# Swaps in a nanobody against holo-[acyl-carrier-protein] synthase

The starting design is a 126-residue nanobody that sets all three CDR loops against a mostly helical face of holo-[acyl-carrier-protein] synthase from Lentisphaerota.

Target sequence: MILGMGTDIVEISRIRKILKKNSYEFLSKVFTRKELRESQAKKNSAEYLAGRWAVKEAVSKALGCGIGSDCSWKDINTANDAKGAPKTSLSGTALKTSRKKHAGKIHVSISHEKDFAIATVILEK

Starting nanobody: QVQLQESGGGLVQAGGSLRLSCAASGNISRILERGWYRQAPGKERELVASITSDGSTEYADSVKGRFTISRDNAKNTVYLQMNSLKPEDTAVYYCAAFQVVVLGEDDDNYVLVLYWGQGTQVTVSS

Co-folded model of the target and the binder:
Amino acid sequence: MILGMGTDIVEISRIRKILKKNSYEFLSKVFTRKELRESQAKKNSAEYLAGRWAVKEAVSKALGCGIGSDCSWKDINTANDAKGAPKTSLSGTALKTSRKKHAGKIHVSISHEKDFAIATVILEK
Amino acid sequence: QVQLQESGGGLVQAGGSLRLSCAASGNISRILERGWYRQAPGKERELVASITSDGSTEYADSVKGRFTISRDNAKNTVYLQMNSLKPEDTAVYYCAAFQVVVLGEDDDNYVLVLYWGQGTQVTVSS
Repeated sequence: MILGMGTDIVEISRIRKILKKNSYEFLSKVFTRKELRESQAKKNSAEYLAGRWAVKEAVSKALGCGIGSDCSWKDINTANDAKGAPKTSLSGTALKTSRKKHAGKIHVSISHEKDFAIATVILEK
Repeated sequence: QVQLQESGGGLVQAGGSLRLSCAASGNISRILERGWYRQAPGKERELVASITSDGSTEYADSVKGRFTISRDNAKNTVYLQMNSLKPEDTAVYYCAAFQVVVLGEDDDNYVLVLYWGQGTQVTVSS
């Protein structure tokens, strides 16, 4: 049973501007250390991080709460599995919120083209 | 862009201590995180300890309570104090810096890169 769905589109240039400014405070507020470390293996770190940002927004929409006290940026971690597919895990308040909705599985898909990254999230019982 | 120089490795008996140092030079701007990784024979390189530019630290579970990462910003140097050493700690220890780097002339070519030192051997005898 589908309990929620979210999608979000992120302009990759937003991430490039953050990287250009060396805004560690912002990067560390939004991305987990694991996500930042995984991005270093990519030829296009901005594209990679834009996808991870889109997932966080899409998760918050699928949970129905938005980013805030019930779902924070760093409660959402996305890493690639051995086949390169993105897998998203929840912790902290976002995990509590997902459990209140009786979510058992989280499905994520990420795509990007030139200037944009898009993510879709489905919460399933 | 950043250059990293390690020192302080060597041979020590189990229960002993060592202090590793890592001096950073060259382009030291836009460093998000400094740290220590280690690689034992036949194993993948693993995080040991790290410190972010705002001072937050992280440790591998296997070294918590025994190892301490610290820094001296005036010297651009990060230290790893290793106490209560075990034979399992035997490895090559690498200093690392996680830096935002501009590739080429275009403003759109910012990337995150993990830079490494040459490594220093730590051997703990039983």

Numbering is sequential along each chain. The nanobody's Glu33 and Glu58 form salt bridges with target Arg33 and Arg37, and its Leu32 rests on target Tyr24 and Leu27. CDR3 covers target Leu19, Lys20, Leu36 and Gln40.

All structures and outcomes here are computed predictions, untested by experiment. Each candidate is built from and compared with the best design so far, called the parent sequence.

## Alanine in place of Ser50

Ser50 in CDR2 hydrogen-bonds to target Arg37. With alanine there, predicted binding is about the same, and the parent sequence stands. Ala50 only grazes target Arg33, and both salt bridges to target Arg37 disappear. New packing of nanobody Leu47 against target Arg33 may offset the loss.

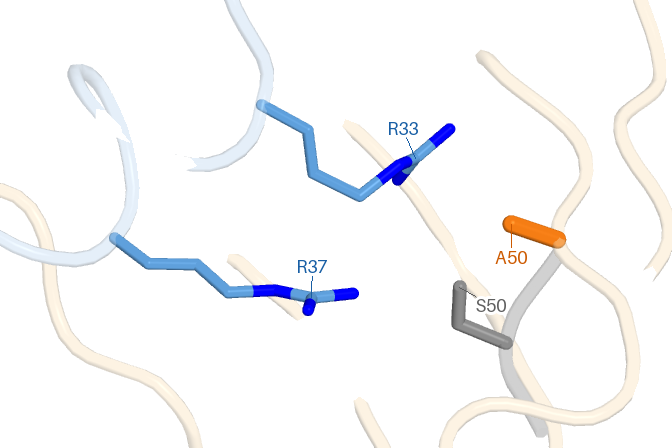
Alanine (orange) in place of Ser50 (gray), with target Arg33 and Arg37 (blue). Only one of the repeated predictions is pictured each time, with dashes for its possible hydrogen bonds; the text goes by what most predictions agree on, which may be fewer bonds.

## Isoleucine in place of Val100, glutamate in place of Leu112

Both CDR3 residues lie against target Leu19, and Leu112 also meets target Gln40 and bonds through its backbone to target Ser45. The pair of swaps is predicted to weaken binding and is dropped. No reliable pose emerges. A charge beside a nonpolar patch could be costly, but the two effects cannot be separated.

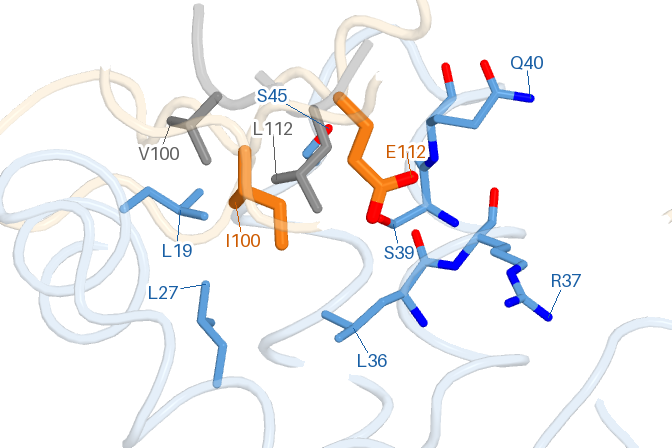
Isoleucine in place of Val100 and glutamate in place of Leu112, overlaid on the parent pose near target Leu19, Gln40 and Ser45.

## Leucine in place of Phe98

Phe98 in CDR3 presses on target Leu36, Arg37 and Gln40. Leucine is predicted to strengthen binding and enters the parent sequence. It keeps the first two contacts, while nanobody Val111 now reaches target Ser45 and nanobody Leu112 reaches target Leu36. The smaller side chain may let the loop settle closer.

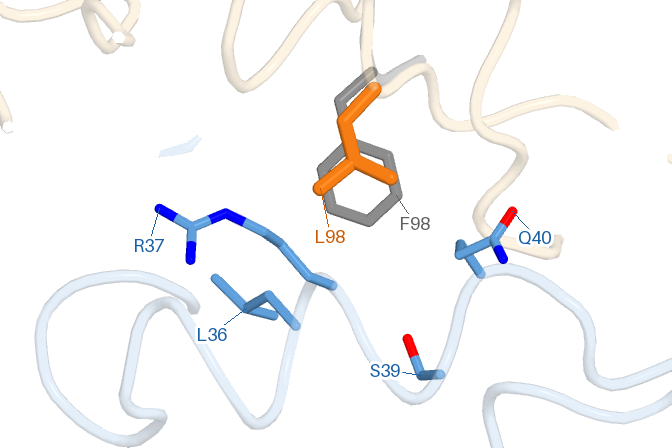
Leucine in place of Phe98, with target Leu36, Arg37 and Gln40.

## Arginine in place of Val111

Val111 in CDR3 sits against target Ser45. Arginine leaves predicted binding essentially unchanged and is not retained. It brushes target Gln40, Lys42, Lys43 and Ser45, apparently too lightly to add anything.

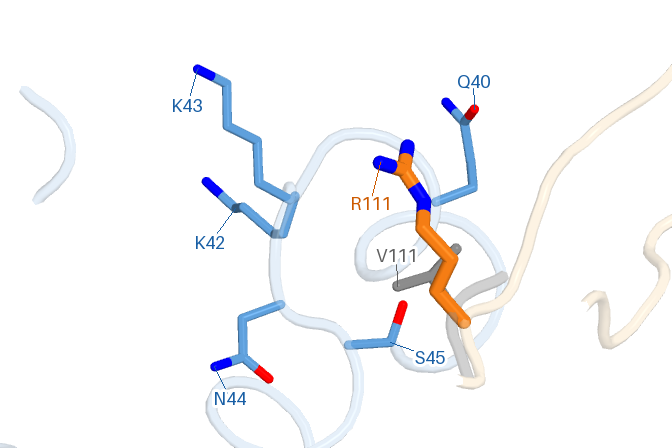
Arginine in place of Val111, with target Gln40, Lys42, Lys43 and Ser45.

## Glutamate in place of Asn109

Asn109 in CDR3 makes marginal contact with target Lys43. Predicted binding holds level with glutamate, so asparagine stays. Despite the nearby positive charge, Glu109 finds no stable partner on the target.

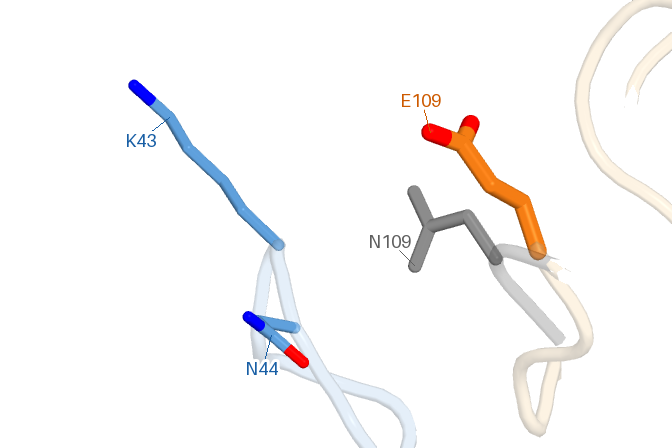
Glutamate in place of Asn109, with target Lys43 and Asn44.

## Glycine in place of Ser53

Ser53 in CDR2 just reaches target Tyr24. The swap makes little difference to predicted binding and is set aside. Glycine keeps the same faint contact, suggesting that the serine side chain contributes little in this parent sequence.

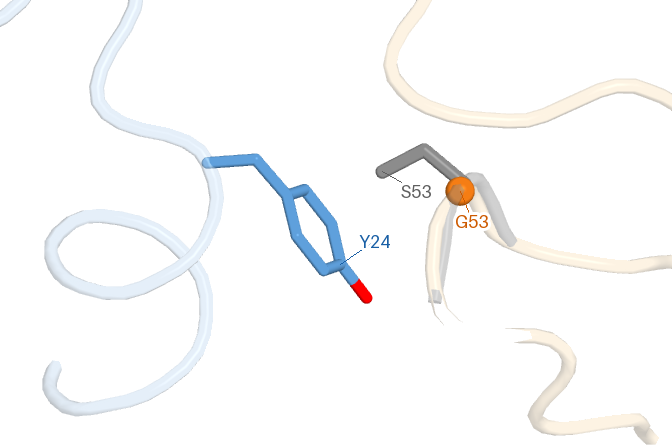
Glycine in place of Ser53, with target Tyr24.

## Glycine in place of Leu112

Leu112 now nestles against target Leu19, Leu36 and Gln40, with its backbone bonded to target Ser45. Glycine is predicted to weaken binding greatly and is discarded. The candidate cannot be placed with confidence, perhaps because glycine both removes nonpolar surface and loosens CDR3.

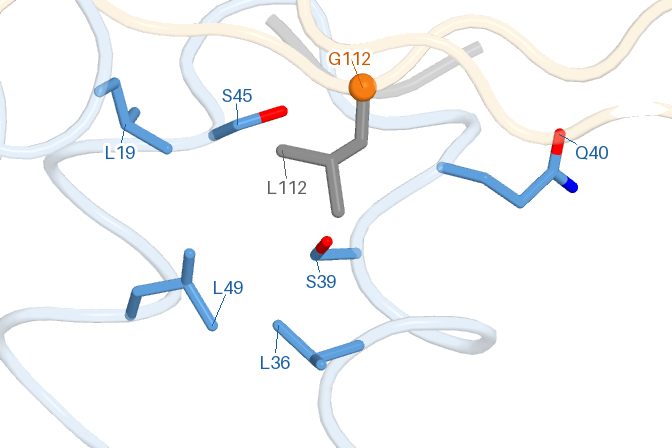
Glycine in place of Leu112, overlaid on the parent pose near target Leu19, Leu36, Gln40 and Ser45.

## Tyrosine in place of both Thr52 and Leu112

Thr52 in CDR2 contacts target Tyr24 and Arg33, while Leu112 lies among target Leu19, Leu36, Gln40 and Ser45. Together the tyrosines are predicted to weaken binding sharply, and neither is kept. The pose is uncertain. Either ring, or both, might crowd the interface.

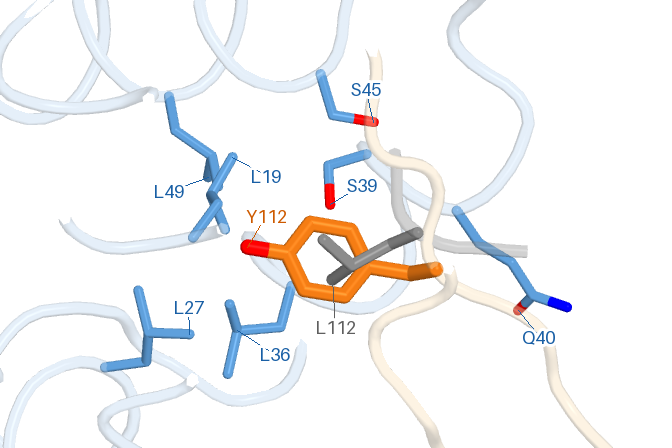
Tyrosine in place of Leu112, with target Leu19, Leu27, Leu36 and Gln40.

## Proline in place of Leu112

This candidate again replaces the leucine that touches target Leu19, Leu36 and Gln40 and bonds to target Ser45. Proline is predicted to strengthen binding and is carried forward.

Pro112 loses the backbone bond and only skims the target. The gains appear elsewhere: nanobody Leu32 adds contacts with target Ser28 and Leu36, and nanobody Ser53 hydrogen-bonds to target Tyr24. Meanwhile, nanobody Arg30 loses its bond to the backbone of target Lys20, and nanobody Thr52 leaves target Arg33. Given the glycine result, a plausible reading is that the compact, rigid ring holds CDR3 in a shape that seats the other loops better.

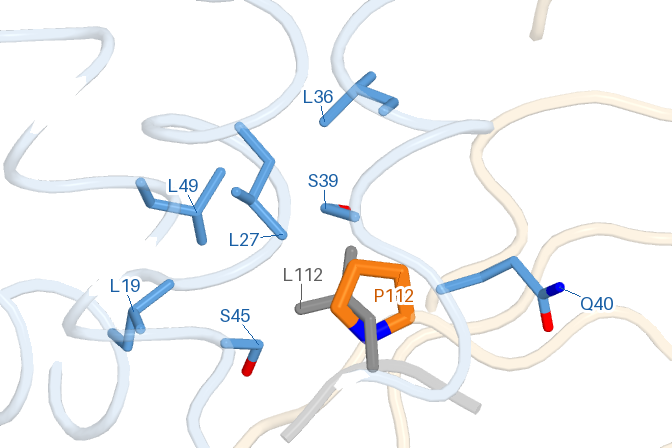
Proline in place of Leu112, with target Leu27, Leu36, Gln40 and Ser45.

## Glycine in place of Asp54

Asp54 in CDR2 has no lasting contact with the target. The swap is predicted to weaken binding, so aspartate remains. Gly54 makes no steady contact either, and nanobody Thr52 regains target Arg33. These contacts do not explain the decline.

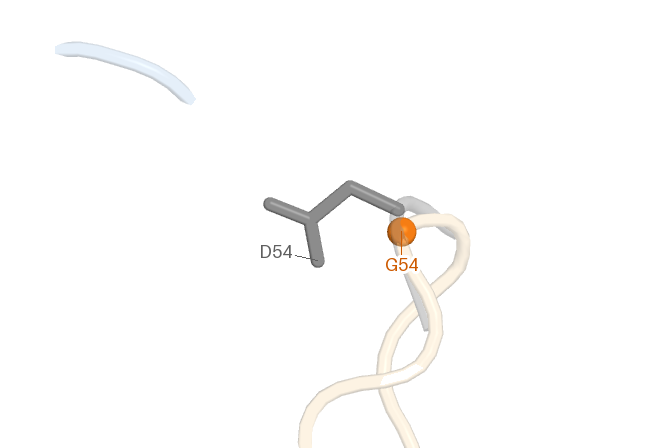
Glycine in place of Asp54, with no target residue near enough to show.

## Lysine in place of Val113

Val113 in CDR3 lightly touches target Gln40. Lysine is predicted to strengthen binding, and this candidate becomes the parent sequence. Lys113 merely grazes target Gln40 and Ala41, but the neighboring nanobody Pro112 now packs against target Leu27. The benefit may therefore come indirectly, through the position of the loop.

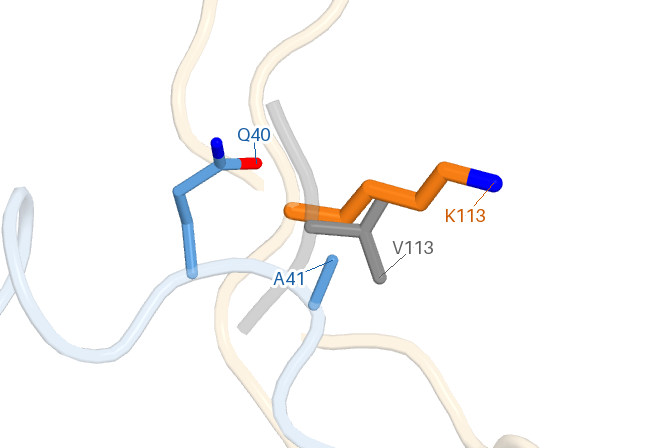
Lysine in place of Val113, with target Gln40 and Ala41.

## Serine in place of Thr57

Thr57 in CDR2 has a glancing contact with target Arg33. No appreciable change in binding is predicted, and threonine stays. Serine touches the same residue just as lightly, so the missing methyl group seems unimportant.

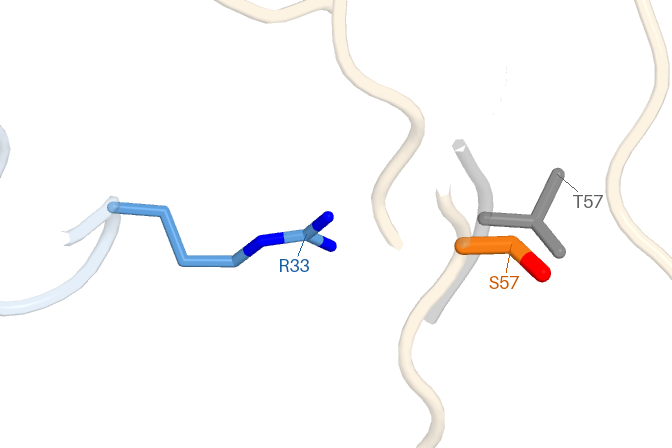
Serine in place of Thr57, with target Arg33.

## Tyrosine in place of Leu32

Leu32 in CDR1 fits among target Tyr24, Leu27, Ser28 and Leu36. Tyrosine is predicted to weaken binding greatly and is rejected. It gains hydrogen bonds to target Asn22 and the backbone of target Tyr24, but no longer reaches target Ser28 or Leu36. Nanobody Arg30 shifts to new partners, and nanobody Val100 loses target Leu27. The ring is probably too large for this site, and the added bonds do not appear to repay the lost packing.

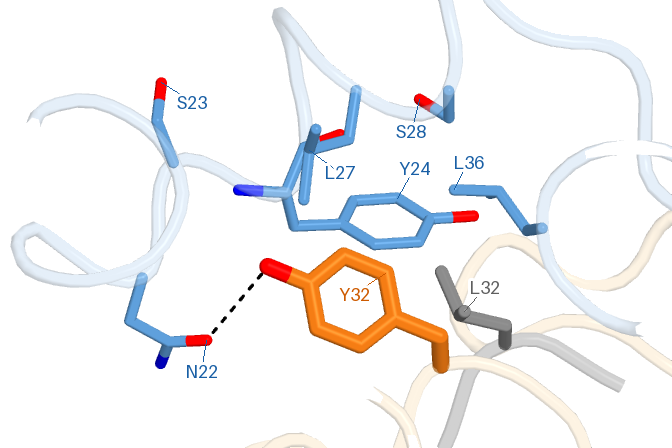
Tyrosine in place of Leu32, with target Asn22, Tyr24, Leu27, Ser28 and Leu36.

## Tyrosine in place of Leu32, arginine in place of Asn109

Leu32 occupies the same site, while Asn109 by now hydrogen-bonds to target Ser45 and to the target backbone at Lys42, Lys43 and Ser45. The combination is predicted to weaken binding severely and is not adopted. No dependable pose results. Tyrosine alone is already very costly, so the part played by arginine is unclear.

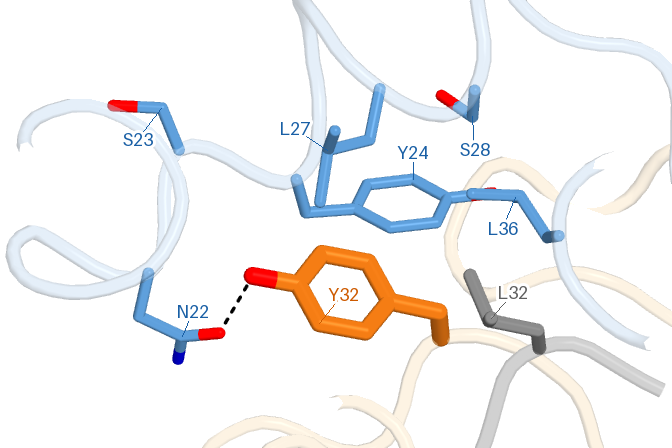
Tyrosine in place of Leu32 in the two-swap candidate, with target Tyr24, Leu27, Ser28 and Leu36.

## Tyrosine in place of Asp108

Asp108 in CDR3 lies against target Arg16. This swap is predicted to weaken binding, leaving the parent sequence as it is. Tyr108 leans on target Lys20 instead, and nanobody Val111 loses contact with target Ala41. The bulky ring may displace this stretch of the loop.

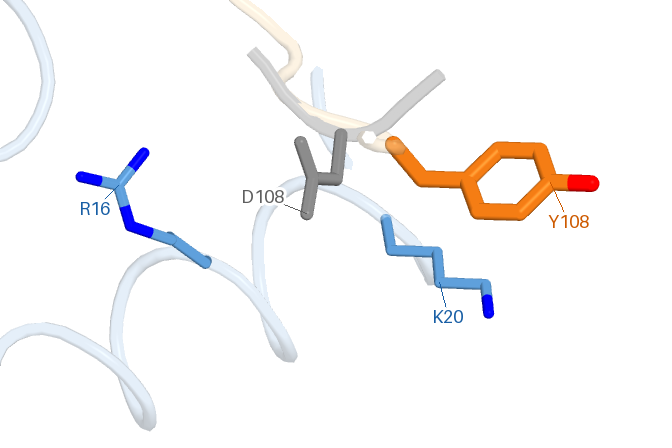
Tyrosine in place of Asp108, with target Arg16 and Lys20.

## Tryptophan in place of Leu103, valine in place of Tyr110

In CDR3, Leu103 brushes target Ala41, while Tyr110 covers target Leu19, Lys20 and Ser23 and bonds through its backbone to target Ser45. The two swaps are predicted to weaken binding and are dropped. Trp103 finds no steady contact, Val110 keeps only target Leu19, and nanobody Val111 and Pro112 lose interactions with target Ala41. Removal of the broad tyrosine ring is a likely cause, although neither swap is tested alone.

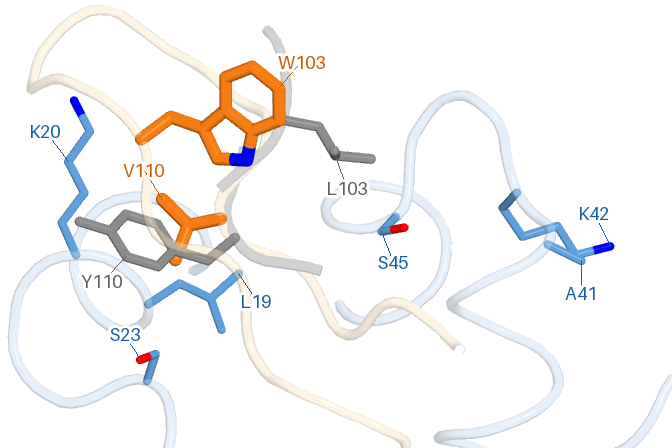
Tryptophan in place of Leu103 and valine in place of Tyr110, with target Leu19, Lys20, Ser23 and Ala41.

## Proline in place of Asp108, arginine in place of Val111

Asp108 contacts target Arg16, and Val111 now rests on target Gln40, Ala41, Lys42 and Ser45. The pair is predicted to strengthen binding, and both swaps are kept.

Pro108 only grazes target Lys20, whereas Arg111 hydrogen-bonds to the target backbone at Ser39, Gln40, Lys42 and Lys43. Nanobody Leu98 gains target Gln40, though the backbone bonds from nanobody Tyr110 and Pro112 are lost. Arginine plausibly suits the carbonyl groups exposed where the target helix ends. Because it makes no clear difference alone in an earlier parent sequence, the gain may depend on Pro108 or on the intervening swaps.

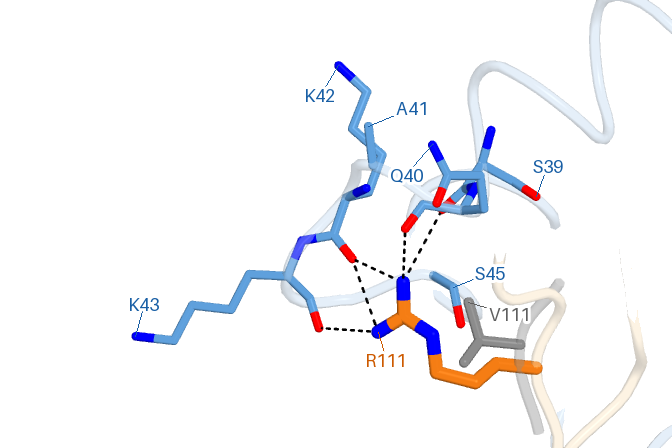
Arginine in place of Val111, with target Ser39, Gln40, Lys42, Lys43 and Ser45.

## The final design and what the target favors

The best design carries Leu98, Pro108, Arg111, Pro112 and Lys113, all in CDR3. Its interface is confidently modelled, and it is predicted to bind far more strongly than the starting design.

Final nanobody: QVQLQESGGGLVQAGGSLRLSCAASGNISRILERGWYRQAPGKERELVASITSDGSTEYADSVKGRFTISRDNAKNTVYLQMNSLKPEDTAVYYCAALQVVVLGEDDPNYRPKLYWGQGTQVTVSS

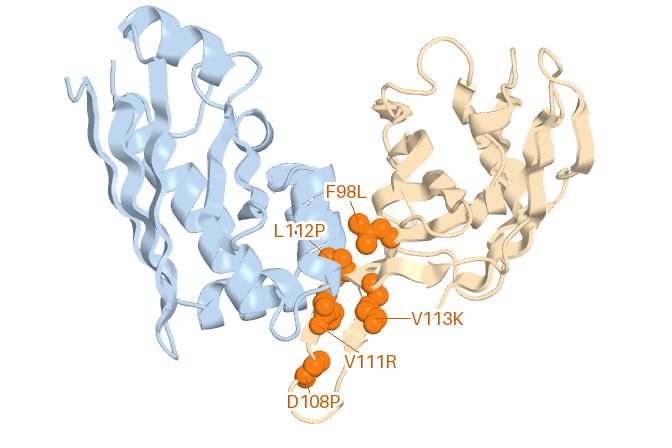
The final complex, with the target in pale blue, the nanobody in pale orange and the changed side chains as orange spheres.

The predictions favor medium-sized nonpolar side chains at the center of the interface: nanobody Leu32 against target Tyr24, Leu27 and Leu36, and nanobody Leu98 against target Leu36, Arg37 and Gln40. Further along CDR3, they favor a rigid proline at 112, lysine at 113, and arginine at 111 bonding to the target backbone, accompanied by proline at 108. An aromatic ring at nanobody position 110 also appears useful. The nanobody's Glu33 and Glu58 complement target Arg33 and Arg37, although no swap tests them directly.

The predictions disfavor tyrosine at nanobody positions 32 and 108 and glycine at 54 and 112. Glutamate and tyrosine at 112 are also suspect, on the evidence of paired swaps only. Overall, this surface appears to prefer close fit and a restrained CDR3 to added aromatic bulk.